# Minibinder design against RprY

The target is the transcriptional regulatory protein RprY from Bacteroidota.

Target sequence: MKSLSKLSPKENELLRLLALHENDLMPRDLALNKIWKDDNYFTSRSMDVYIAKLRKYLKDDERVEIVNIHGEGFRLITNREDEYI

Starting binder: SKEEVIEEIKNIKEKNEEEVKNIPLFRLMLAVIRSTPPSDWSKYIDELFAVIRILIRHLARKKPELAKELKKVYDEAFQ

The two are predicted to dock like this:
Amino acid sequence: MKSLSKLSPKENELLRLLALHENDLMPRDLALNKIWKDDNYFTSRSMDVYIAKLRKYLKDDERVEIVNIHGEGFRLITNREDEYI
Amino acid sequence: SKEEVIEEIKNIKEKNEEEVKNIPLFRLMLAVIRSTPPSDWSKYIDELFAVIRILIRHLARKKPELAKELKKVYDEAFQ
Repeated sequence: MKSLSKLSPKENELLRLLALHENDLMPRDLALNKIWKDDNYFTSRSMDVYIAKLRKYLKDDERVEIVNIHGEGFRLITNREDEYI
Repeated sequence: SKEEVIEEIKNIKEKNEEEVKNIPLFRLMLAVIRSTPPSDWSKYIDELFAVIRILIRHLARKKPELAKELKKVYDEAFQ
């Protein structure tokens, strides 16, 4: 059902926030409070589902990765190997 | 205005979509702009410009002339 030509609201909000923090830490609590308006077990689990969806969309782009910084949040890496190819 | 720059960048990207459709980050970041209604652009202006910056950077290697065109329009927002 979903197309890469359009993102669900949470996918869009999460990717925008990751982009704002490009190559830097997007803190988990910041994302939960800003996008889900609440920081609890259920919103945390929900965010992990959307991170997985974004990773799936990006799996074929070797220069890009969403990295889990355990216990702290996520980082969108966009500068891998650009200078060597 | 910055909103006019976003609209122009969106139009340039859509015009060139077939040439870049196989670049997953470009496709995903264009989807961000498409999924953000224009009524919300001023609210998320910093986020949208971050998205645009990433797109320009990722195009520079594969589509350098398109990246230059987008960069020129992007820079006008800060004149």

All structures and binding effects described here are computed, with none measured.

## Mutant 1

Problem: Each mutant is built on the incumbent, the best design so far. In binder helix 3, Leu25 touches target Leu58, Val64 and Asp61, while Leu28 touches target Leu7, Leu15, Tyr57 and Leu58. What follows from changing leucine 25 to arginine and leucine 28 to isoleucine?

Solution: The pair is expected to hurt badly, and the incumbent stays. No reliable binding arrangement emerges. This oily patch may reject the charge, the altered branching, or both.

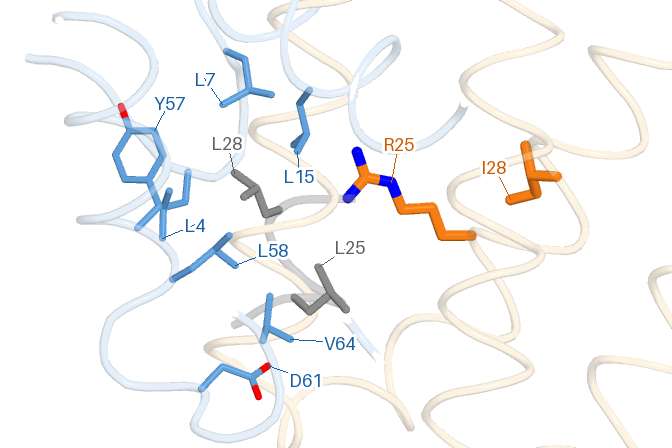
Arg25 and Ile28 overlaid on the earlier pose near target Leu7, Leu15, Tyr57 and Leu58, with old side chains gray, new ones orange and the target blue. Only one of the repeated predictions is pictured each time, with dashes for its possible hydrogen bonds; the text follows the consensus of the predictions, so the two can differ.

## Mutant 2

Problem: Binder Ser35 hydrogen-bonds to target Leu7 and Asn12. Glu47, in helix 4, forms a salt bridge with target Arg16 and touches Leu20. How do serine 35 to asparagine and glutamate 47 to leucine fare?

Solution: They are expected to hurt severely and are dropped. The binder's placement becomes uncertain. Leucine cannot pair with arginine's charge, though Asn35 may share the blame.

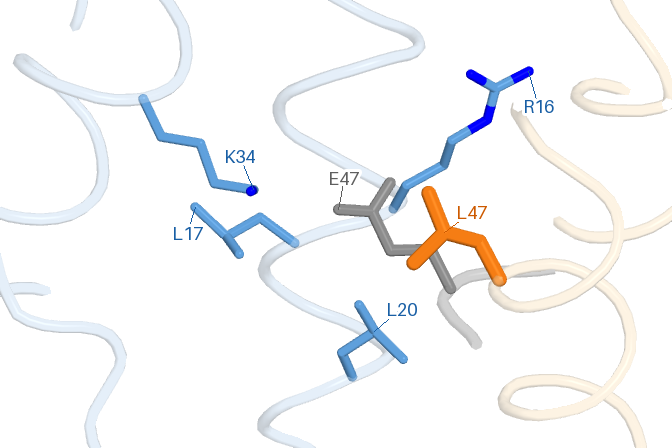
Glutamate 47 to leucine, with target Arg16, Leu20 and Lys34.

## Mutant 3

Problem: Binder Ala31 rests against target Leu4 and Leu7, while Pro38 has no lasting target contact. What about alanine 31 to serine with proline 38 to glutamate?

Solution: This combination is expected to help and becomes the incumbent. Ser31 still touches Leu7 and hydrogen-bonds to the backbone of target Ser5, while Glu38 finds no partner. Binder Leu48 and Val51 reach target Arg16, and Glu47 gains a salt bridge to Lys34, although Thr36 loses its bond to Arg16. A small hydroxyl plausibly suits the exposed loop backbone, but neither change is tested alone.

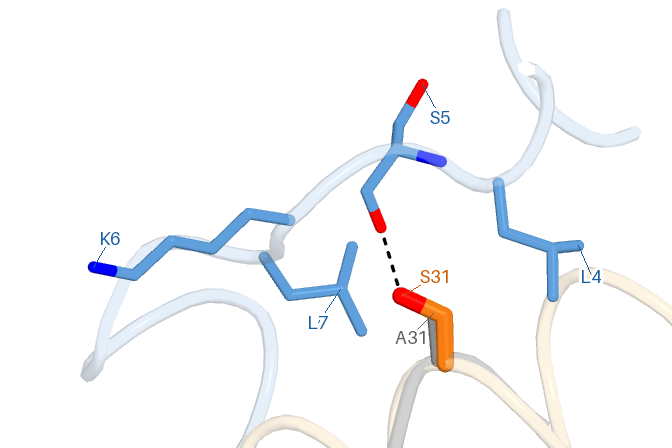
Alanine 31 to serine, with target Leu4, Ser5, Lys6 and Leu7.

## Mutant 4

Problem: Binder Leu30, in helix 3, leans on target Leu4. What does leucine 30 to phenylalanine do?

Solution: It is expected to hurt, so Leu30 stays. The ring makes no lasting target contact, and binder Pro24 and Leu25 lose their links to target Asp61. The bulkier side chain may nudge the helix out of place.

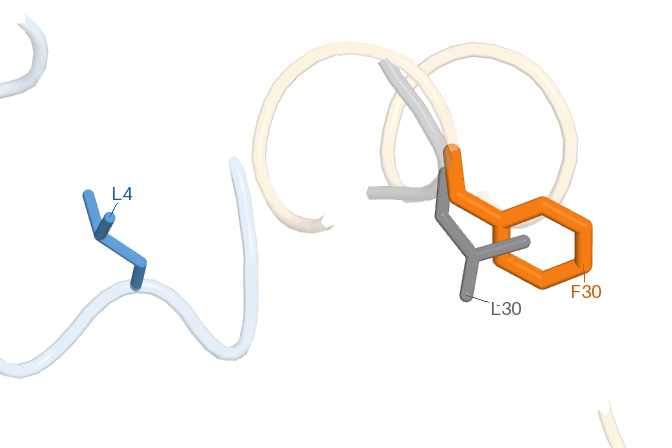
Leucine 30 to phenylalanine, with target Leu4.

## Mutant 5

Problem: Binder Glu14 lies in a loop without steady target contact. How does glutamate 14 to isoleucine compare?

Solution: The change is expected to help and is carried forward. Ile14 also lacks a steady partner, although the backbone of binder Val32 gains a hydrogen bond to target Asn12. The contacts offer no direct explanation.

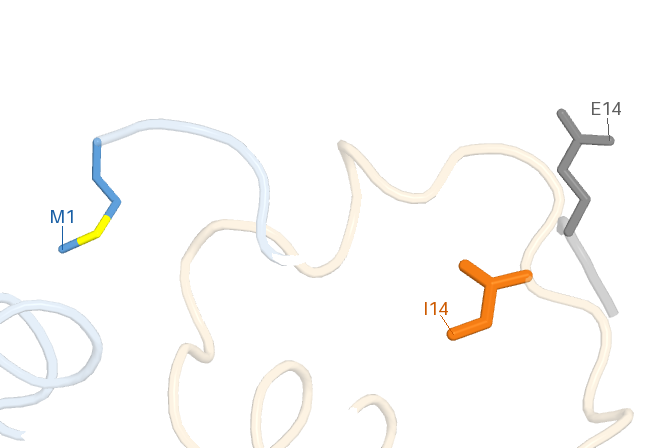
Glutamate 14 to isoleucine, with target Met1.

## Mutant 6

Problem: Binder Ser35, late in helix 3, now bonds through its backbone to target Asn12. What comes of serine 35 to aspartate?

Solution: Essentially no difference is expected, and the incumbent remains. Asp35 keeps that bond, touches target Lys6 and hydrogen-bonds to the Leu7 backbone. The cost of stripping water from a charged group may offset these gains.

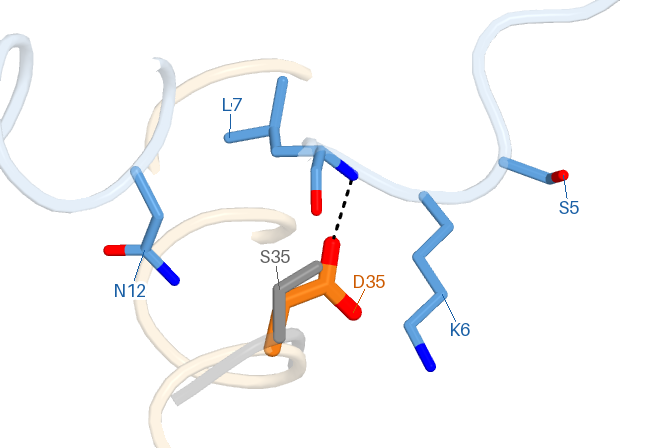
Serine 35 to aspartate, with target Lys6, Leu7 and Asn12.

## Mutant 7

Problem: Binder Glu47 touches target Leu20 and forms salt bridges with Arg16 and Lys34. What is the effect of glutamate 47 to tyrosine?

Solution: This is expected to hurt greatly, and Glu47 stays. No dependable complex is predicted. Made alone, the change shows that this position matters, probably because its negative charge complements the target's basic side chains.

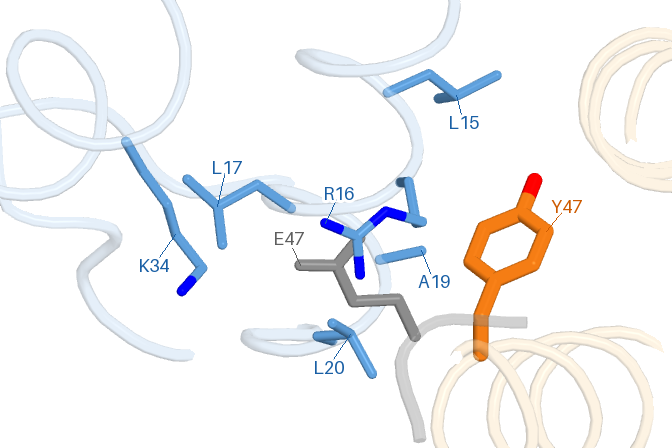
Glutamate 47 to tyrosine, with target Arg16, Leu20 and Lys34.

## Mutant 8

Problem: Binder Val32 contacts target Leu7, Asn12, Leu15 and Arg16, and Glu47 pairs with Arg16 and Lys34. What if we change valine 32 to tyrosine and glutamate 47 to tryptophan?

Solution: The mutant is expected to hurt binding heavily and is discarded. The model cannot place it with confidence. Losing the acid could suffice, and two large rings may also crowd Arg16.

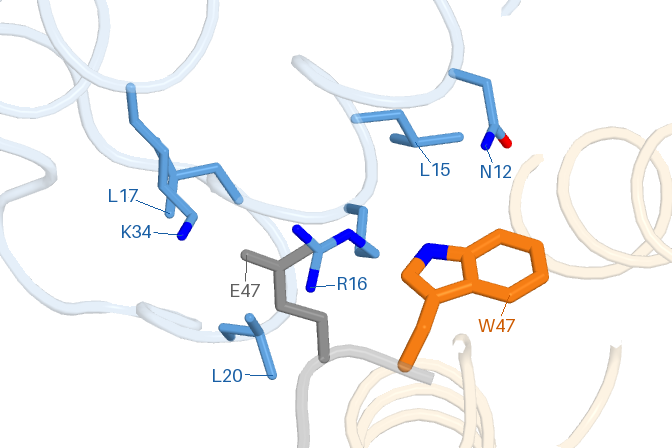
Glutamate 47 to tryptophan, with target Leu15, Arg16, Leu20 and Lys34.

## Mutant 9

Problem: Binder Pro24 sits against target Asp60 and Asp61, while Glu47 retains its salt bridges. How do proline 24 to lysine and glutamate 47 to arginine perform?

Solution: Together they are expected to hurt a great deal, leaving the incumbent in place. The binding geometry is unresolved. Arg47 would bring positive charge toward target Arg16, which may mask any effect of Lys24.

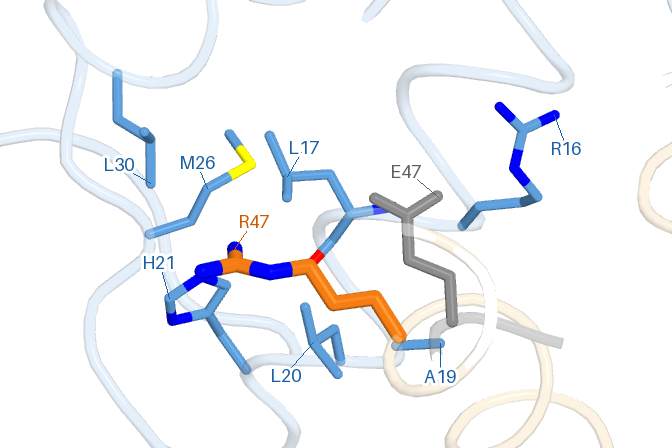
Glutamate 47 to arginine, overlaid on the earlier pose near target Arg16, Ala19 and Leu20.

## Mutant 10

Problem: Binder Val32 nestles against target Leu7, Leu15 and Arg16, and its backbone bonds to Asn12. Lys68, in helix 5, has no steady partner. What results from valine 32 to alanine with lysine 68 to glutamate?

Solution: These changes are expected to help, giving a new incumbent. Ala32 keeps only the Asn12 bond, and Glu68 grazes target Tyr84. Binder Arg27 and Ser31 bond to the backbone of target Lys2 and Ser5, respectively. A smaller residue may let helix 3 settle against that loop, though the credit cannot be divided between the changes.

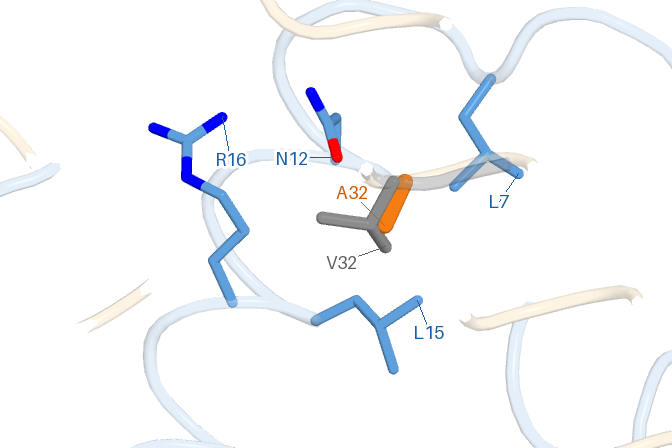
Valine 32 to alanine, with target Leu7, Asn12, Leu15 and Arg16.

## Mutant 11

Problem: Binder Thr36, just past helix 3, hydrogen-bonds to target Asn12 and Arg16. Tyr74 touches target Ile85. Where do threonine 36 to leucine and tyrosine 74 to tryptophan lead?

Solution: They are expected to hurt substantially and are not kept. Leu36 touches Arg16 but has no hydroxyl for bonding, and Trp74 loses Ile85. Helix 3 trades its bonds to target Lys2 and Ser5 for others at Asn12 and Arg16, suggesting that it slips.

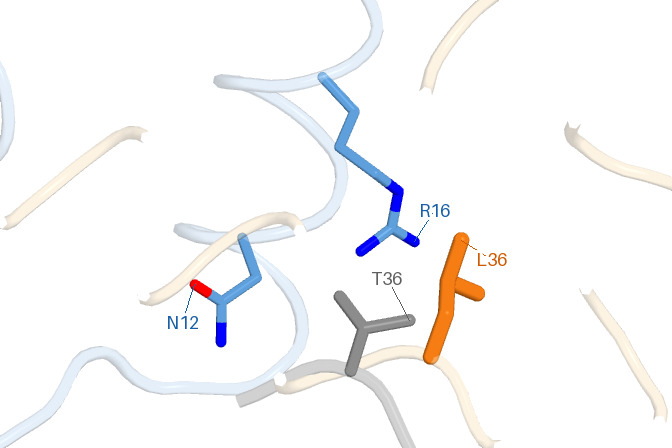
Threonine 36 to leucine, with target Asn12 and Arg16.

## Mutant 12

Problem: Binder Leu25 lies against target Leu58 and Val64, while Ile56, in helix 4, meets the target's tail at Tyr84 and Ile85. What happens with leucine 25 to phenylalanine and isoleucine 56 to valine?

Solution: The pair is expected to hurt sharply, so the incumbent stands. Phe25 keeps the old contacts and reaches target Leu76 and Thr78, but Val56 loses the tail, as do binder Arg57 and Ala60. Valine may be too short, or the ring may shift the binder.

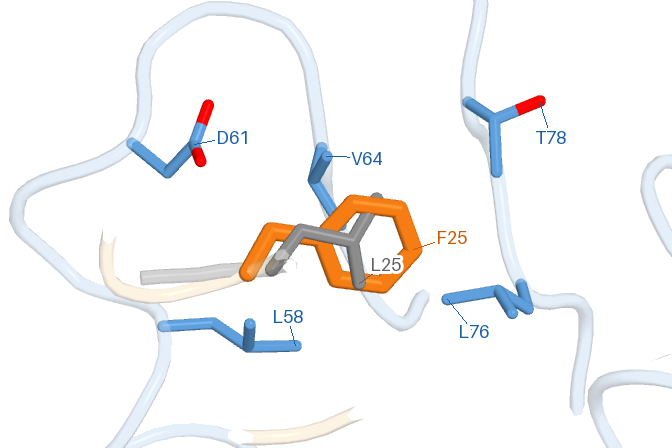
Leucine 25 to phenylalanine, with target Leu58, Val64, Leu76 and Thr78.

## Mutant 13

Problem: Binder Ile54 touches target Ala19 and Glu22, and the loop residue Lys63 has no regular partner. How do isoleucine 54 to valine and lysine 63 to tyrosine turn out?

Solution: Despite conserving the character of position 54, they are expected to hurt badly and are rejected. Val54 keeps its partners and Tyr63 gains none. Binder Ala32, Leu48 and Ile56 lose contacts with target Asn12, Arg16 and Tyr84, respectively. The local contacts do not explain so large a setback.

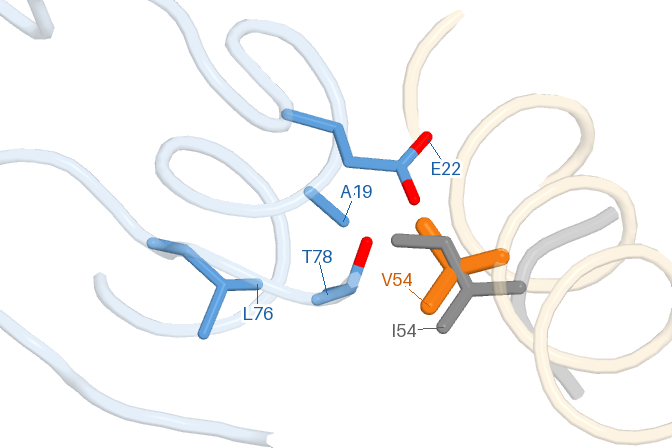
Isoleucine 54 to valine, with target Ala19 and Glu22.

## Mutant 14

Problem: Binder Arg34, in helix 3, only brushes target Leu4 and Lys6. What does arginine 34 to isoleucine bring?

Solution: It is expected to hurt severely, and Arg34 remains. Ile34 settles against Leu4, yet binder Ile56, Arg57 and Ala67 lose contacts with the target's tail. Why these distant contacts disappear is unclear.

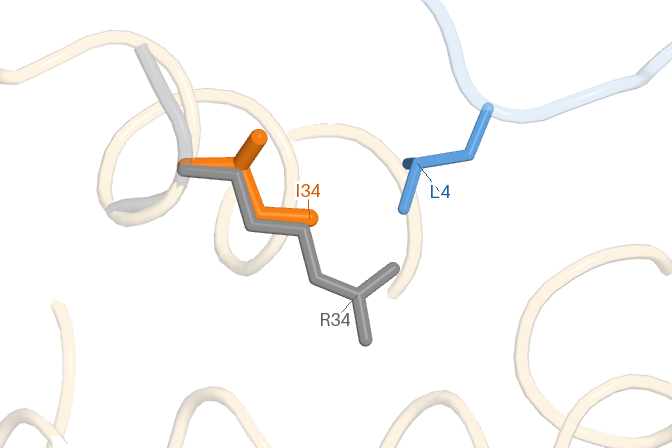
Arginine 34 to isoleucine, with target Leu4.

## Mutant 15

Problem: Binder Ile56 and Lys71 both lie against target Tyr84 and Ile85. What follows from isoleucine 56 to phenylalanine and lysine 71 to serine?

Solution: This mutant is expected to hurt greatly and is set aside. Neither new residue holds the tail, and a new salt bridge from binder Arg61 to target Asp82 does not compensate. The ring may fit poorly, while serine lacks lysine's long hydrocarbon stem.

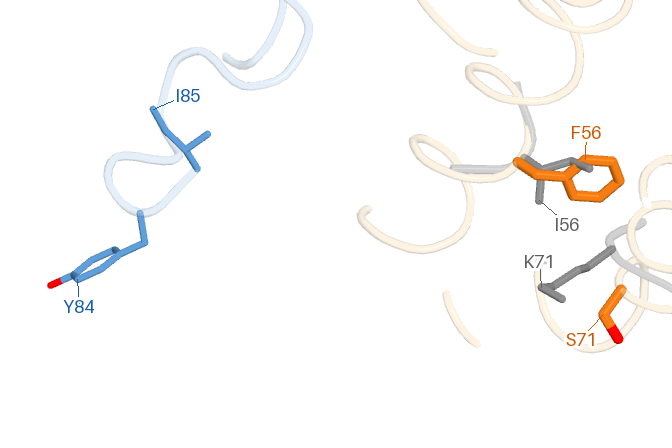
Isoleucine 56 to phenylalanine and lysine 71 to serine, with target Tyr84 and Ile85.

## Mutant 16

Problem: In binder helix 5, Ala67 touches target Tyr84, and Lys71 touches Tyr84 and Ile85. How do alanine 67 to leucine and lysine 71 to phenylalanine compare?

Solution: They are expected to hurt heavily, and the incumbent holds. Both positions lose the tail, as does binder Ile56. The added bulk may fill the space that the tail occupied.

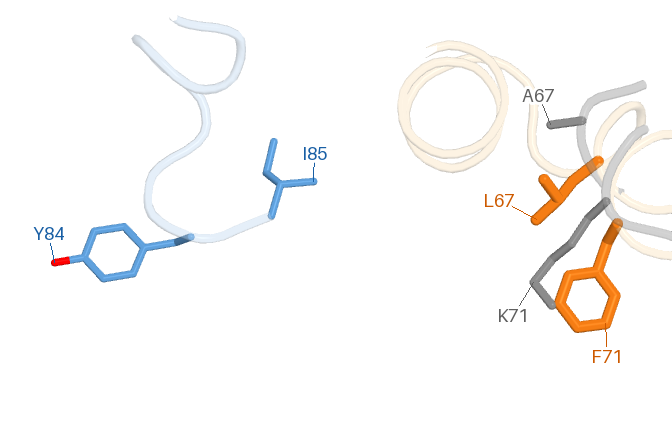
Alanine 67 to leucine and lysine 71 to phenylalanine, with target Tyr84 and Ile85.

## Mutant 17

Problem: Binder Leu25 contacts target Leu58 and Val64, and its backbone bonds to Asp61. What is the result of leucine 25 to glutamate?

Solution: The change is expected to hurt drastically and is dropped. No trustworthy docking is found. As with arginine earlier, a charge seems ill suited to this hydrophobic site.

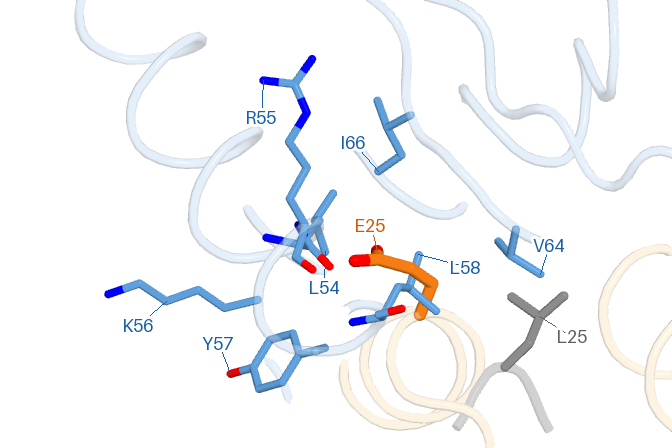
Leucine 25 to glutamate, overlaid on the earlier pose near target Tyr57, Leu58 and Val64.

## The best design

Mutant 10 is the best overall, with a confidently modelled interface and far better predicted binding than the start. It carries glutamate 14 to isoleucine, alanine 31 to serine, valine 32 to alanine, proline 38 to glutamate and lysine 68 to glutamate.

Final binder: SKEEVIEEIKNIKIKNEEEVKNIPLFRLMLSAIRSTPESDWSKYIDELFAVIRILIRHLARKKPELAEELKKVYDEAFQ

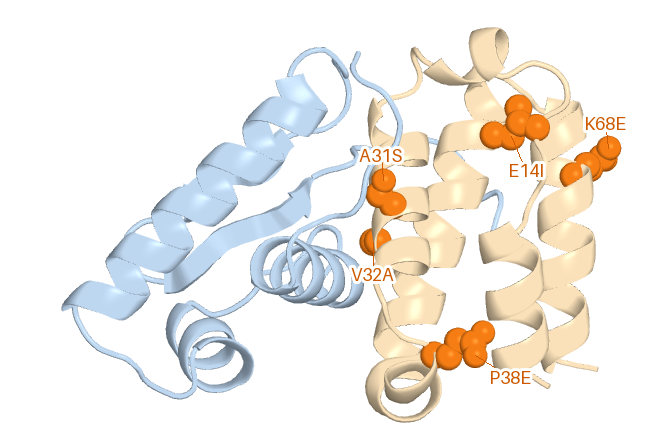
The final complex, with the target pale blue, the binder pale orange and the changed side chains as orange spheres.

## What the predictions favor

The predictions favor leucines at binder positions 25 and 28, covering the hydrophobic patch of target Leu7, Leu15, Tyr57, Leu58 and Val64. They also favor glutamate at binder position 47, facing target Arg16.

Along the target's opening loop and Asn12, the preferred binder residues are small: Ser31, Ala32, Ser35 and Thr36 supply hydrogen bonds, and aspartate is tolerated at 35. The target's tail, Tyr84 and Ile85, is best accommodated by binder Ile56, Ala60, Ala67, Lys71 and Tyr74. Much of this evidence comes from paired changes, so individual preferences remain tentative.

The predictions argue against charge at binder position 25, removing the acid at 47, phenylalanine at 30, isoleucine at 34 and resizing the residues around the tail. Extra contact at one position is no sure gain when contacts elsewhere are lost.